# Minibinder design against a type III restriction endonuclease subunit R

The target is subunit R of a type III restriction endonuclease from Pseudomonadota, possibly a single domain of it.

Target sequence: MLEHYWIDDTTEFESVVRQGFSEIKGATHTTDDEPPLDFRVAPSDKSNMARYLFAGFNKCLTNVARFHSDSERRLVVILEREAQKWFRPAKGQFQIFYRSGNDLREYVPDFVAETNTEILMLEPKMATQLKDPEVLAKQAAAVEWCAVASKHAATCDSKPWRYVLIPHDQITDNMAIDFWSRLLGNRIA

Starting binder sequence: MSEAEENFFKSYSQMTKFLKLISRKLERNGSENPKEFLKEFIEIFGPENIDPELLEELFERIR

This is the structural model for those sequences.
Amino acid sequence: MLEHYWIDDTTEFESVVRQGFSEIKGATHTTDDEPPLDFRVAPSDKSNMARYLFAGFNKCLTNVARFHSDSERRLVVILEREAQKWFRPAKGQFQIFYRSGNDLREYVPDFVAETNTEILMLEPKMATQLKDPEVLAKQAAAVEWCAVASKHAATCDSKPWRYVLIPHDQITDNMAIDFWSRLLGNRIA
Amino acid sequence: MSEAEENFFKSYSQMTKFLKLISRKLERNGSENPKEFLKEFIEIFGPENIDPELLEELFERIR
Repeated sequence: MLEHYWIDDTTEFESVVRQGFSEIKGATHTTDDEPPLDFRVAPSDKSNMARYLFAGFNKCLTNVARFHSDSERRLVVILEREAQKWFRPAKGQFQIFYRSGNDLREYVPDFVAETNTEILMLEPKMATQLKDPEVLAKQAAAVEWCAVASKHAATCDSKPWRYVLIPHDQITDNMAIDFWSRLLGNRIA
Repeated sequence: MSEAEENFFKSYSQMTKFLKLISRKLERNGSENPKEFLKEFIEIFGPENIDPELLEELFERIR
């Protein structure tokens, strides 16, 4: 159990590190009396997934996590089966920015997963939202970040990065991560 | 180096460092070990890149 964390708003780098520890602290130090649920088992009430704390991960940075949808939980079942490592980024850790009208907003990827061959920036989304202008703006910024990251990674013999926007209906028990990467992966939107 | 390039390298370095932290957890068979996690955090991120007040708190937790 990770019981050593701090929350402080200092410099940009220091804030990101502390935010990462805040996520760990929040995930490992709950005030609820209920124990975390097994991530492999769907909860009975899926309409309020964010209320549940899930545990049992072997390949995650944190030992607990919350999900905003059952699709995210199901994605994690696949990641724990097939990826080498995964984590959920926190605000400020990537600092990928996109425009939403006049505002500059941060895109925070829902998941980062490392496979044998690549590092995936994963965004599960409802099929009805795939053409939302804000989703497309996030996608364009993320694809560009991954392209720059892949170019840099090639200079230091590291894995390429790929952004993957995954419709919720593509998150099925028999789906392979490689299938998503090859079919849905988009280096340029 | 431009501000955008500096921001990219900072973020890229941070992401690869988080992935390294997971690798160290996996080397411990996924076992929770808070003191080892904090030692690895300091080693991987570099003490010169950690807020001094936070670094002091991390050292106190490790002791």

Every structure and binding outcome described here is a computational prediction, not a measurement.

## Round 1

Up, down or flat: binding after the binder swaps F37L/P52M/L54K?

Prediction: Down, so the starting design remains the reference, the best design so far. In helix 2, binder Phe37 rests against target Leu61, whereas the smaller Leu37 meets target Phe13 in a shifted pose. In helix 3, Met52 finds no lasting partner and Lys54 only grazes target Ser15 and Val16. Losing the aromatic contact may matter, but the swaps cannot be judged separately.

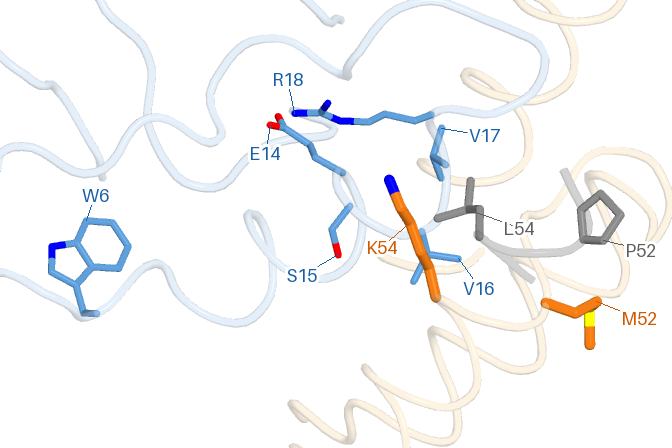
L54K and P52M are shown with target Ser15, Val16 and neighbours, with old side chains gray, new ones orange and target residues blue. Throughout, dashed lines are the polar contacts of just the one model drawn; the text goes by what most predictions agree on, which may be fewer bonds.

## Round 2

Should I expect T16I to leave binding intact, or change it?

Prediction: Change it, for the better, and T16I enters the reference. Binder Thr16, in helix 1, has no stable target contact, while Ile16 brushes target Ile119. The pose moves, and binder Lys25 comes to lie against target Asn58. A nonpolar side chain plausibly suits Ile119 better than a hydroxyl does, though so light a touch hardly explains the gain.

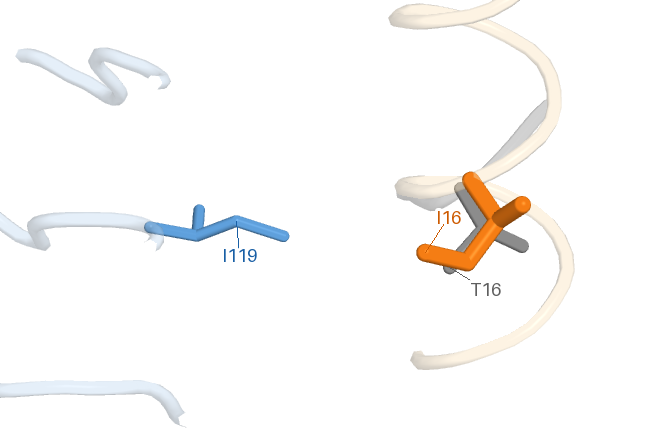
T16I is shown with target Ile119.

## Round 3

Suppose I introduce I16M/P34K/F37E. What happens to binding?

Prediction: Binding decreases. The longer Met16 sits more fully against target Ile119, and binder position 34 stays off the target. Glu37, however, gives up the contact that Phe37 makes with target Leu61, and the binder shifts. Replacing a hydrophobic ring with a charge is a plausible cause, although Met16 and Lys34 may contribute.

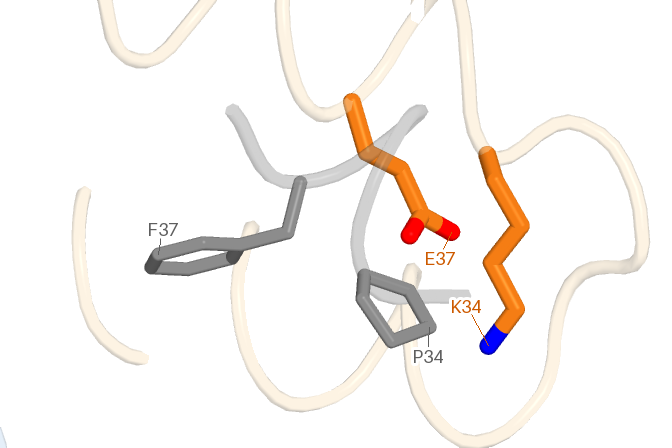
F37E and P34K are shown with the old binder laid onto the new pose and no target residue close enough to draw.

## Round 4

Up, down or flat: binding after L26I/P34L/L54M?

Prediction: Down. Binder Leu26, in helix 1, lies against target Lys59 and Lys85, which Ile26 only skims. Leu34 makes no lasting contact, and position 54 goes from grazing target Val17 to resting on target Phe21. As the pose changes, binder Lys25 loses target Asn58 and a hydrogen bond to the backbone of target Phe57. Looser contact along this stretch of helix 1 may outweigh what Met54 adds.

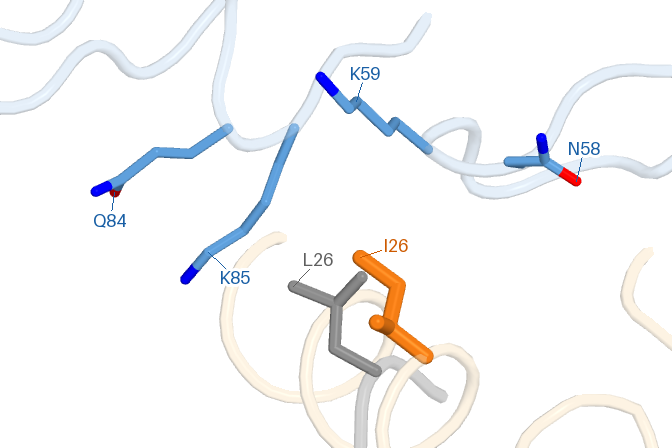
L26I is shown with target Asn58, Lys59, Gln84 and Lys85.

## Round 5

Should I expect F18L to leave binding intact, or change it?

Prediction: Change it, for the worse. Binder Phe18, in helix 1, spans target Leu61, Phe87 and Gln93. The smaller Leu18 keeps the hydrophobic partners but misses Gln93. The pose shifts, and binder Gln14 loses its hydrogen bond to that residue's backbone, while binder Lys25 trades target Phe57 and Asn58 for Asn63. A weaker hold on Gln93 is a reasonable explanation.

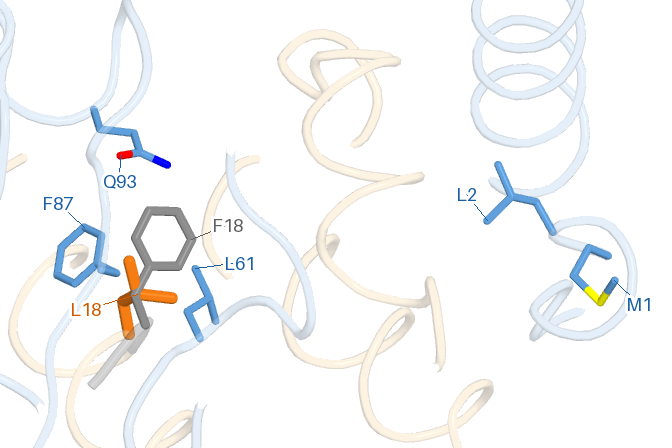
F18L is shown with target Leu61, Phe87 and Gln93.

## Round 6

Suppose I introduce F18L/F41Y/L55V. What happens to binding?

Prediction: Binding increases greatly, and all three swaps join T16I in the reference. Leu18 again touches target Leu61 and Phe87 without reaching Gln93. In helix 2, binder Phe41 has no steady partner, but Tyr41, with its added hydroxyl, hydrogen-bonds to Gln93. Val55 newly brushes target Phe21. In the adjusted pose, binder Asn7 bonds to the backbone of target Gln95, and binder Lys25 engages target Leu61 and Asn63.

Since F18L alone is unfavorable, the gain depends on one or both accompanying swaps. Tyr41 may supply the hold on Gln93 that Leu18 gives up, but its effect is not separated from that of Val55.

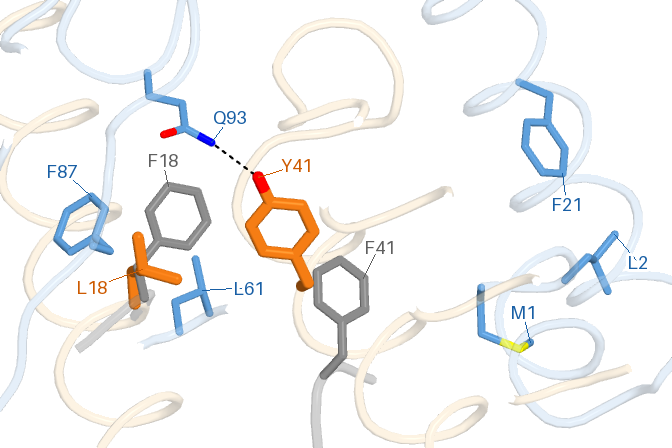
F18L and F41Y are shown with target Phe21, Leu61, Phe87 and Gln93.

## Round 7

Up, down or flat: binding after F59K?

Prediction: Down. Binder Phe59, in helix 3, covers Val17 on a target helix. Lys59 has no steady contact in its place. A flexible, charged side chain is probably a poor substitute for a ring against this nonpolar surface.

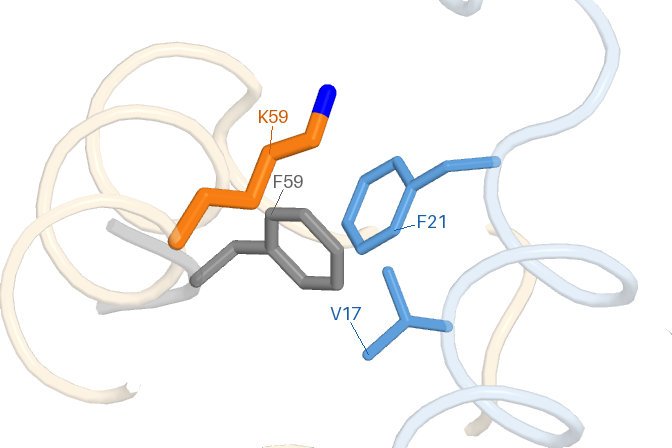
F59K is shown with target Val17 and Phe21.

## Round 8

Should I expect S11A to leave binding intact, or change it?

Prediction: Change it, much for the worse. Binder Ser11, in helix 1, touches target Phe94 and hydrogen-bonds to its backbone. Ala11 keeps the touch but has no hydroxyl for the bond. The pose shifts, separating binder Asn7 from target Gln95 and binder Asn49 from target Gly92 and Gln93. The small serine appears to anchor the binder along this whole target loop.

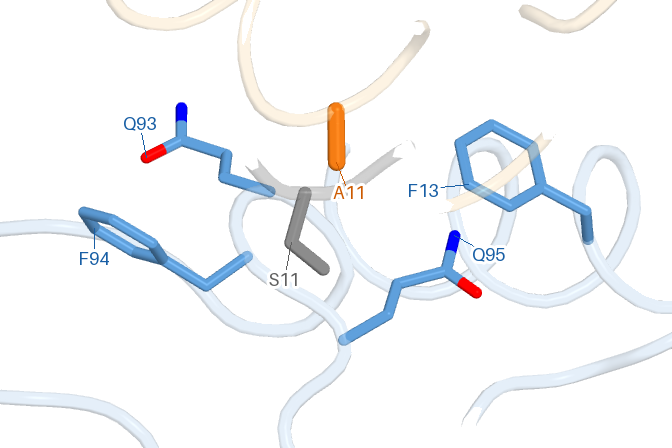
S11A is shown with target Gln93, Phe94 and Gln95.

## Round 9

Suppose I introduce F8E/M15L/I22M. What happens to binding?

Prediction: Binding decreases sharply. All three swaps lie in helix 1. Binder Phe8 lies across Trp145, Val148 and Ala149 of a target helix, while Glu8 loses Ala149 and brings a charge to a hydrophobic patch. Leu15 gives up the contacts of Met15 with target Phe87 and Gln93 and picks up Trp145. Met22 keeps the partners of Ile22 and adds target Trp86. The first two swaps look the likelier causes, though neither is isolated here.

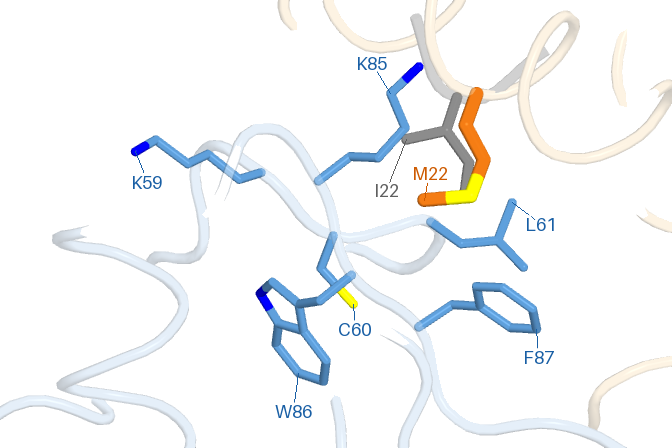
I22M is shown with target Leu61, Lys85, Trp86 and Phe87.

## Round 10

Up, down or flat: binding after S23D/F59K/E60Y?

Prediction: Down. In helix 1, Asp23 turns the hydrogen bond between binder Ser23 and target Lys85 into a salt bridge. Binder Lys59 leaves target Val17 for Phe21, and Tyr60 reaches target Pro36 and Leu53 where Glu60 had no partner. Yet the shifted pose breaks the backbone hydrogen bonds of binder Leu19 to target Lys85 and binder Asn49 to target Gln93. F59K is already unfavorable alone, so the salt bridge's own value remains unknown.

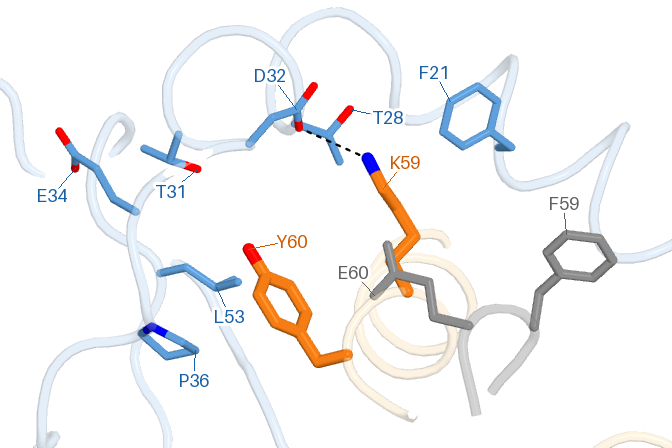
F59K and E60Y are shown with target Phe21, Pro36 and Leu53, the old binder laid onto the new pose.

## Round 11

Should I expect R61M to leave binding intact, or change it?

Prediction: Change it, for the worse. Binder Arg61, in helix 3, only grazes target Asn63, and Met61 makes no stable contact. Elsewhere, binder Glu53 stops packing against target Arg66, and binder Asn49 leaves target Gly92 and Gln93. The arginine may help position this part of the binder, but its own slight contact does not explain the drop.

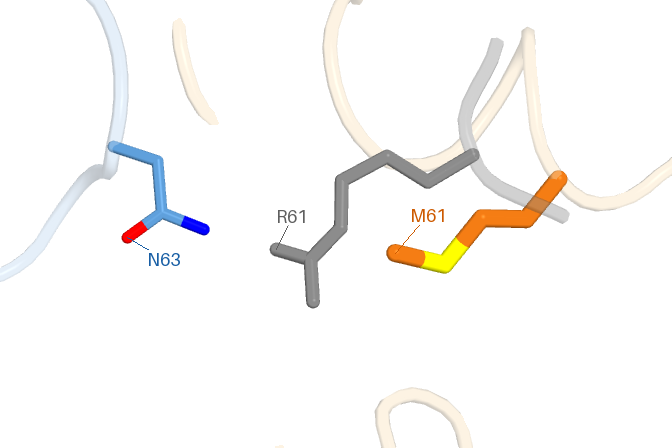
R61M is shown with target Asn63.

## Round 12

Suppose I introduce F9E/E32D/E53I. What happens to binding?

Prediction: Binding stays about the same, and the reference is kept. Glu9 drops the contact of binder Phe9 with target His152, which binder Phe8 takes up. Loop position 32 is off the target before and after. Ile53 exchanges the salt bridge between binder Glu53 and target Arg66 for packing against target Ala27, Thr62 and Val64. Either the lost contacts matter little or the new ones offset them.

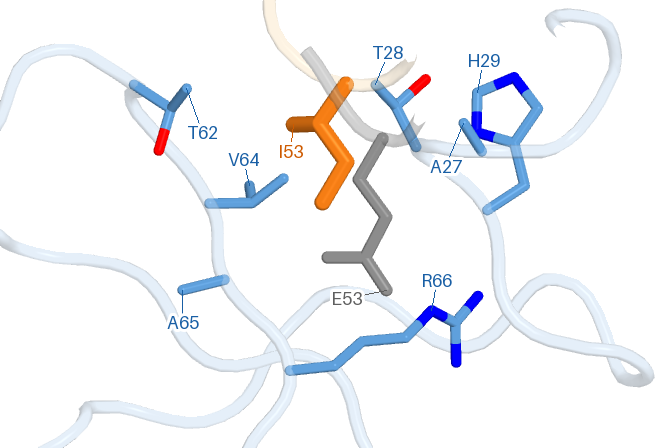
E53I is shown with target Ala27, Thr62, Val64 and Arg66.

## Round 13

Up, down or flat: binding after K25E/K35H/E56D?

Prediction: Far down. Binder Lys25 lays its long chain on target Leu61 and hydrogen-bonds to target Asn63 and the Cys60 backbone. Glu25, shorter and unable to donate those bonds, loses all of this. Position 35 moves its light touch from target Thr10 to Phe13, and Asp56 newly meets target Phe21 in an altered pose. The charge reversal at position 25 is the leading suspect, though it is not tested alone.

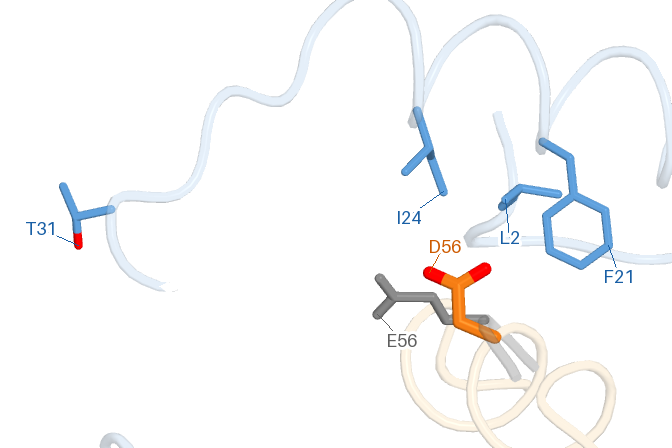
E56D is shown with target Phe21, Ile24 and Thr31.

## Round 14

Should I expect M15L to leave binding intact, or change it?

Prediction: Change it, for the worse. Binder Met15 fits among target Phe87, Gln93, Phe94 and Trp161. The branched Leu15 loses Phe87 and Trp161 and meets Trp145 instead. With the shift in pose, binder Tyr12 leaves Trp145 and binder Asn7 loses its bond to target Gln95. Methionine's longer, flexible chain seems better suited to this aromatic pocket.

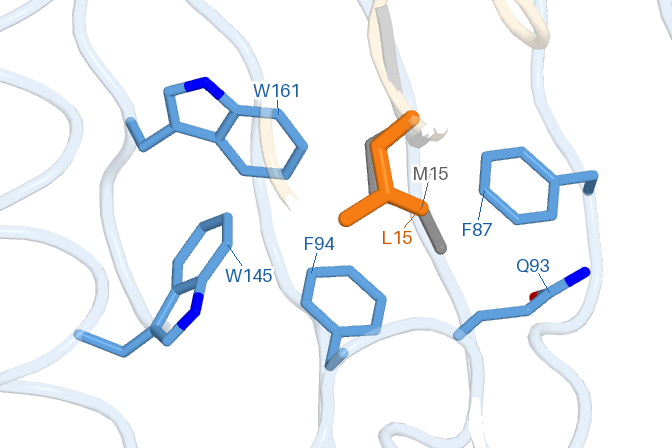
M15L is shown with target Phe87, Gln93, Phe94, Trp145 and Trp161.

## Round 15

Suppose I introduce Y12F/L19I/F45H. What happens to binding?

Prediction: Binding decreases sharply. Without the tyrosine hydroxyl, binder Phe12 stays among target Ala149, His152 and Trp161 but trades Trp145 for Ala153. Ile19 exchanges target Phe87 for Trp161 and loses the backbone bond of Leu19 to target Lys85. In helix 2, His45 only skims target Gln93, where Phe45 sits firmly. The pose also changes. These modest chemical changes may together spoil a close fit, with no single swap identifiable as the cause.

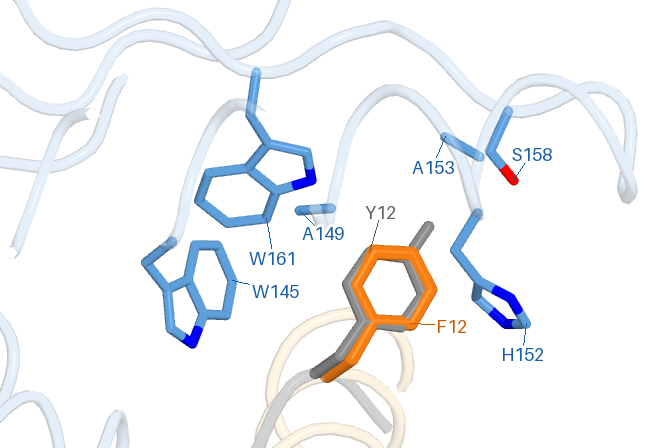
Y12F is shown with target Trp145, Ala149, His152, Ala153 and Trp161.

## Round 16

Up, down or flat: binding after E48F/D51N/E57M?

Prediction: Down. In a binder loop, position 48 stays clear of the target, while Asn51 turns the light contacts of Asp51 into a hydrogen bond with the backbone of target Arg88. In helix 3, binder Glu57 bonds to both the side chain and backbone of target Asn63, but Met57 merely rests there. Binder Glu53 also loses its salt bridge to target Arg66. These polar losses may outweigh the new bond.

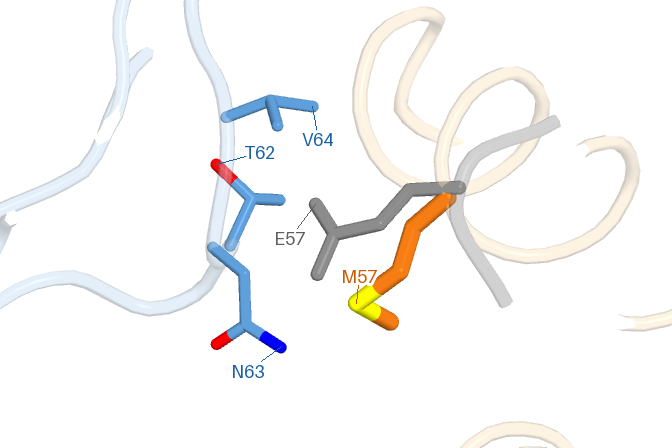
E57M is shown with target Thr62, Asn63 and Val64.

## Round 17

Should I expect L26I to leave binding intact, or change it?

Prediction: Leave it about intact, so the reference stands. Binder Leu26 lies against target Lys59, and Ile26 keeps that contact while adding target Lys85. Either isomer can apparently cover the nonpolar stem of a lysine. The drop in round 4 may therefore come from the other swaps there, or from that round's different reference.

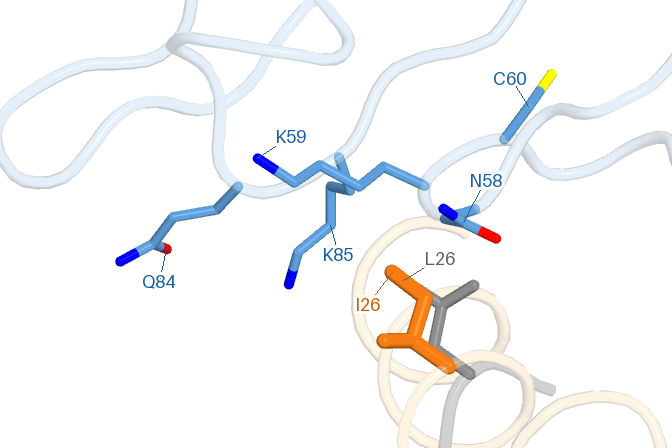
L26I is shown with target Lys59 and Lys85.

## Round 18

Suppose I introduce M15L/I22M/K35E. What happens to binding?

Prediction: Binding decreases. Leu15 retains target Trp161 this time, but again trades Phe87 for Trp145, which binder Tyr12 loses. Met22 adds target Trp86, and position 35 goes from grazing target Thr10 to grazing Phe21. The pose moves, and binder Lys25 loses its bond to target Cys60. M15L could account for the decline. Round 9 falls further with F8E in place of K35E, which suggests that binder Phe8 matters.

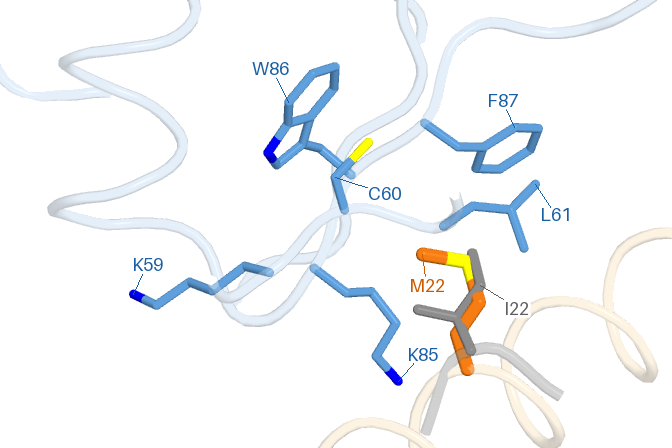
I22M is shown with target Leu61, Lys85, Trp86 and Phe87.

## The final design

The best design is the reference from round 6, carrying T16I/F18L/F41Y/L55V. It is predicted to bind far better than the start, with a confidently modelled interface.

Final binder sequence: MSEAEENFFKSYSQMIKLLKLISRKLERNGSENPKEFLKEYIEIFGPENIDPELVEELFERIR

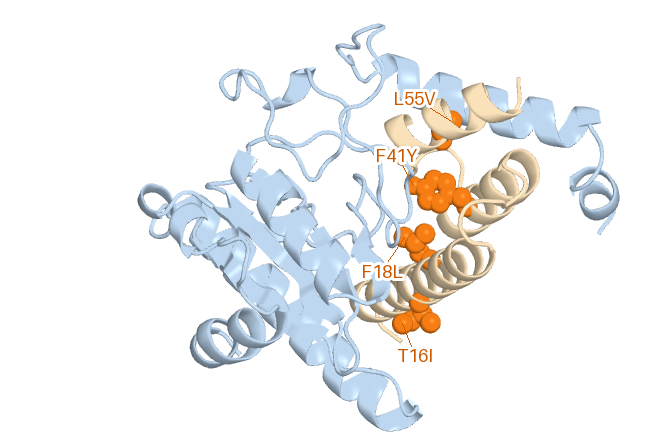
The whole final complex is shown with the target pale blue, the binder pale orange and side chains that differ from the start as orange spheres.

## What this target wants from a binder

The predictions favor a hydrophobic face on binder helix 1. Aromatic Phe8 and Tyr12 cover the target helix around Trp145 and Ala149, while Met15, Leu18, Leu19 and Ile22 surround target Phe87. Single swaps support flexible methionine over leucine at position 15 and isoleucine over threonine at 16. Leu18 is favored only in the company of Tyr41 and Val55. In helix 3, the models prefer Phe59 to lysine against target Val17.

They also favor polar side chains that hydrogen-bond to the target's loops. The clearest case is the hydroxyl of binder Ser11, bonded to the backbone of target Phe94. Evidence from combined swaps supports binder Tyr41 at target Gln93, Lys25 at target Cys60 and Asn63, and Glu57 at target Asn63. Binder Arg61 is preferred to methionine for less obvious reasons.

Binder position 26 accepts leucine or isoleucine, and positions 9, 32 and 53 tolerate the swaps tried together. The predictions argue against removing the Ser11 hydroxyl or branching position 15 and, less directly, against acidic residues at binder positions 8, 25 and 37. An added contact is no guarantee of better predicted binding, particularly when the pose shifts and established hydrogen bonds are lost.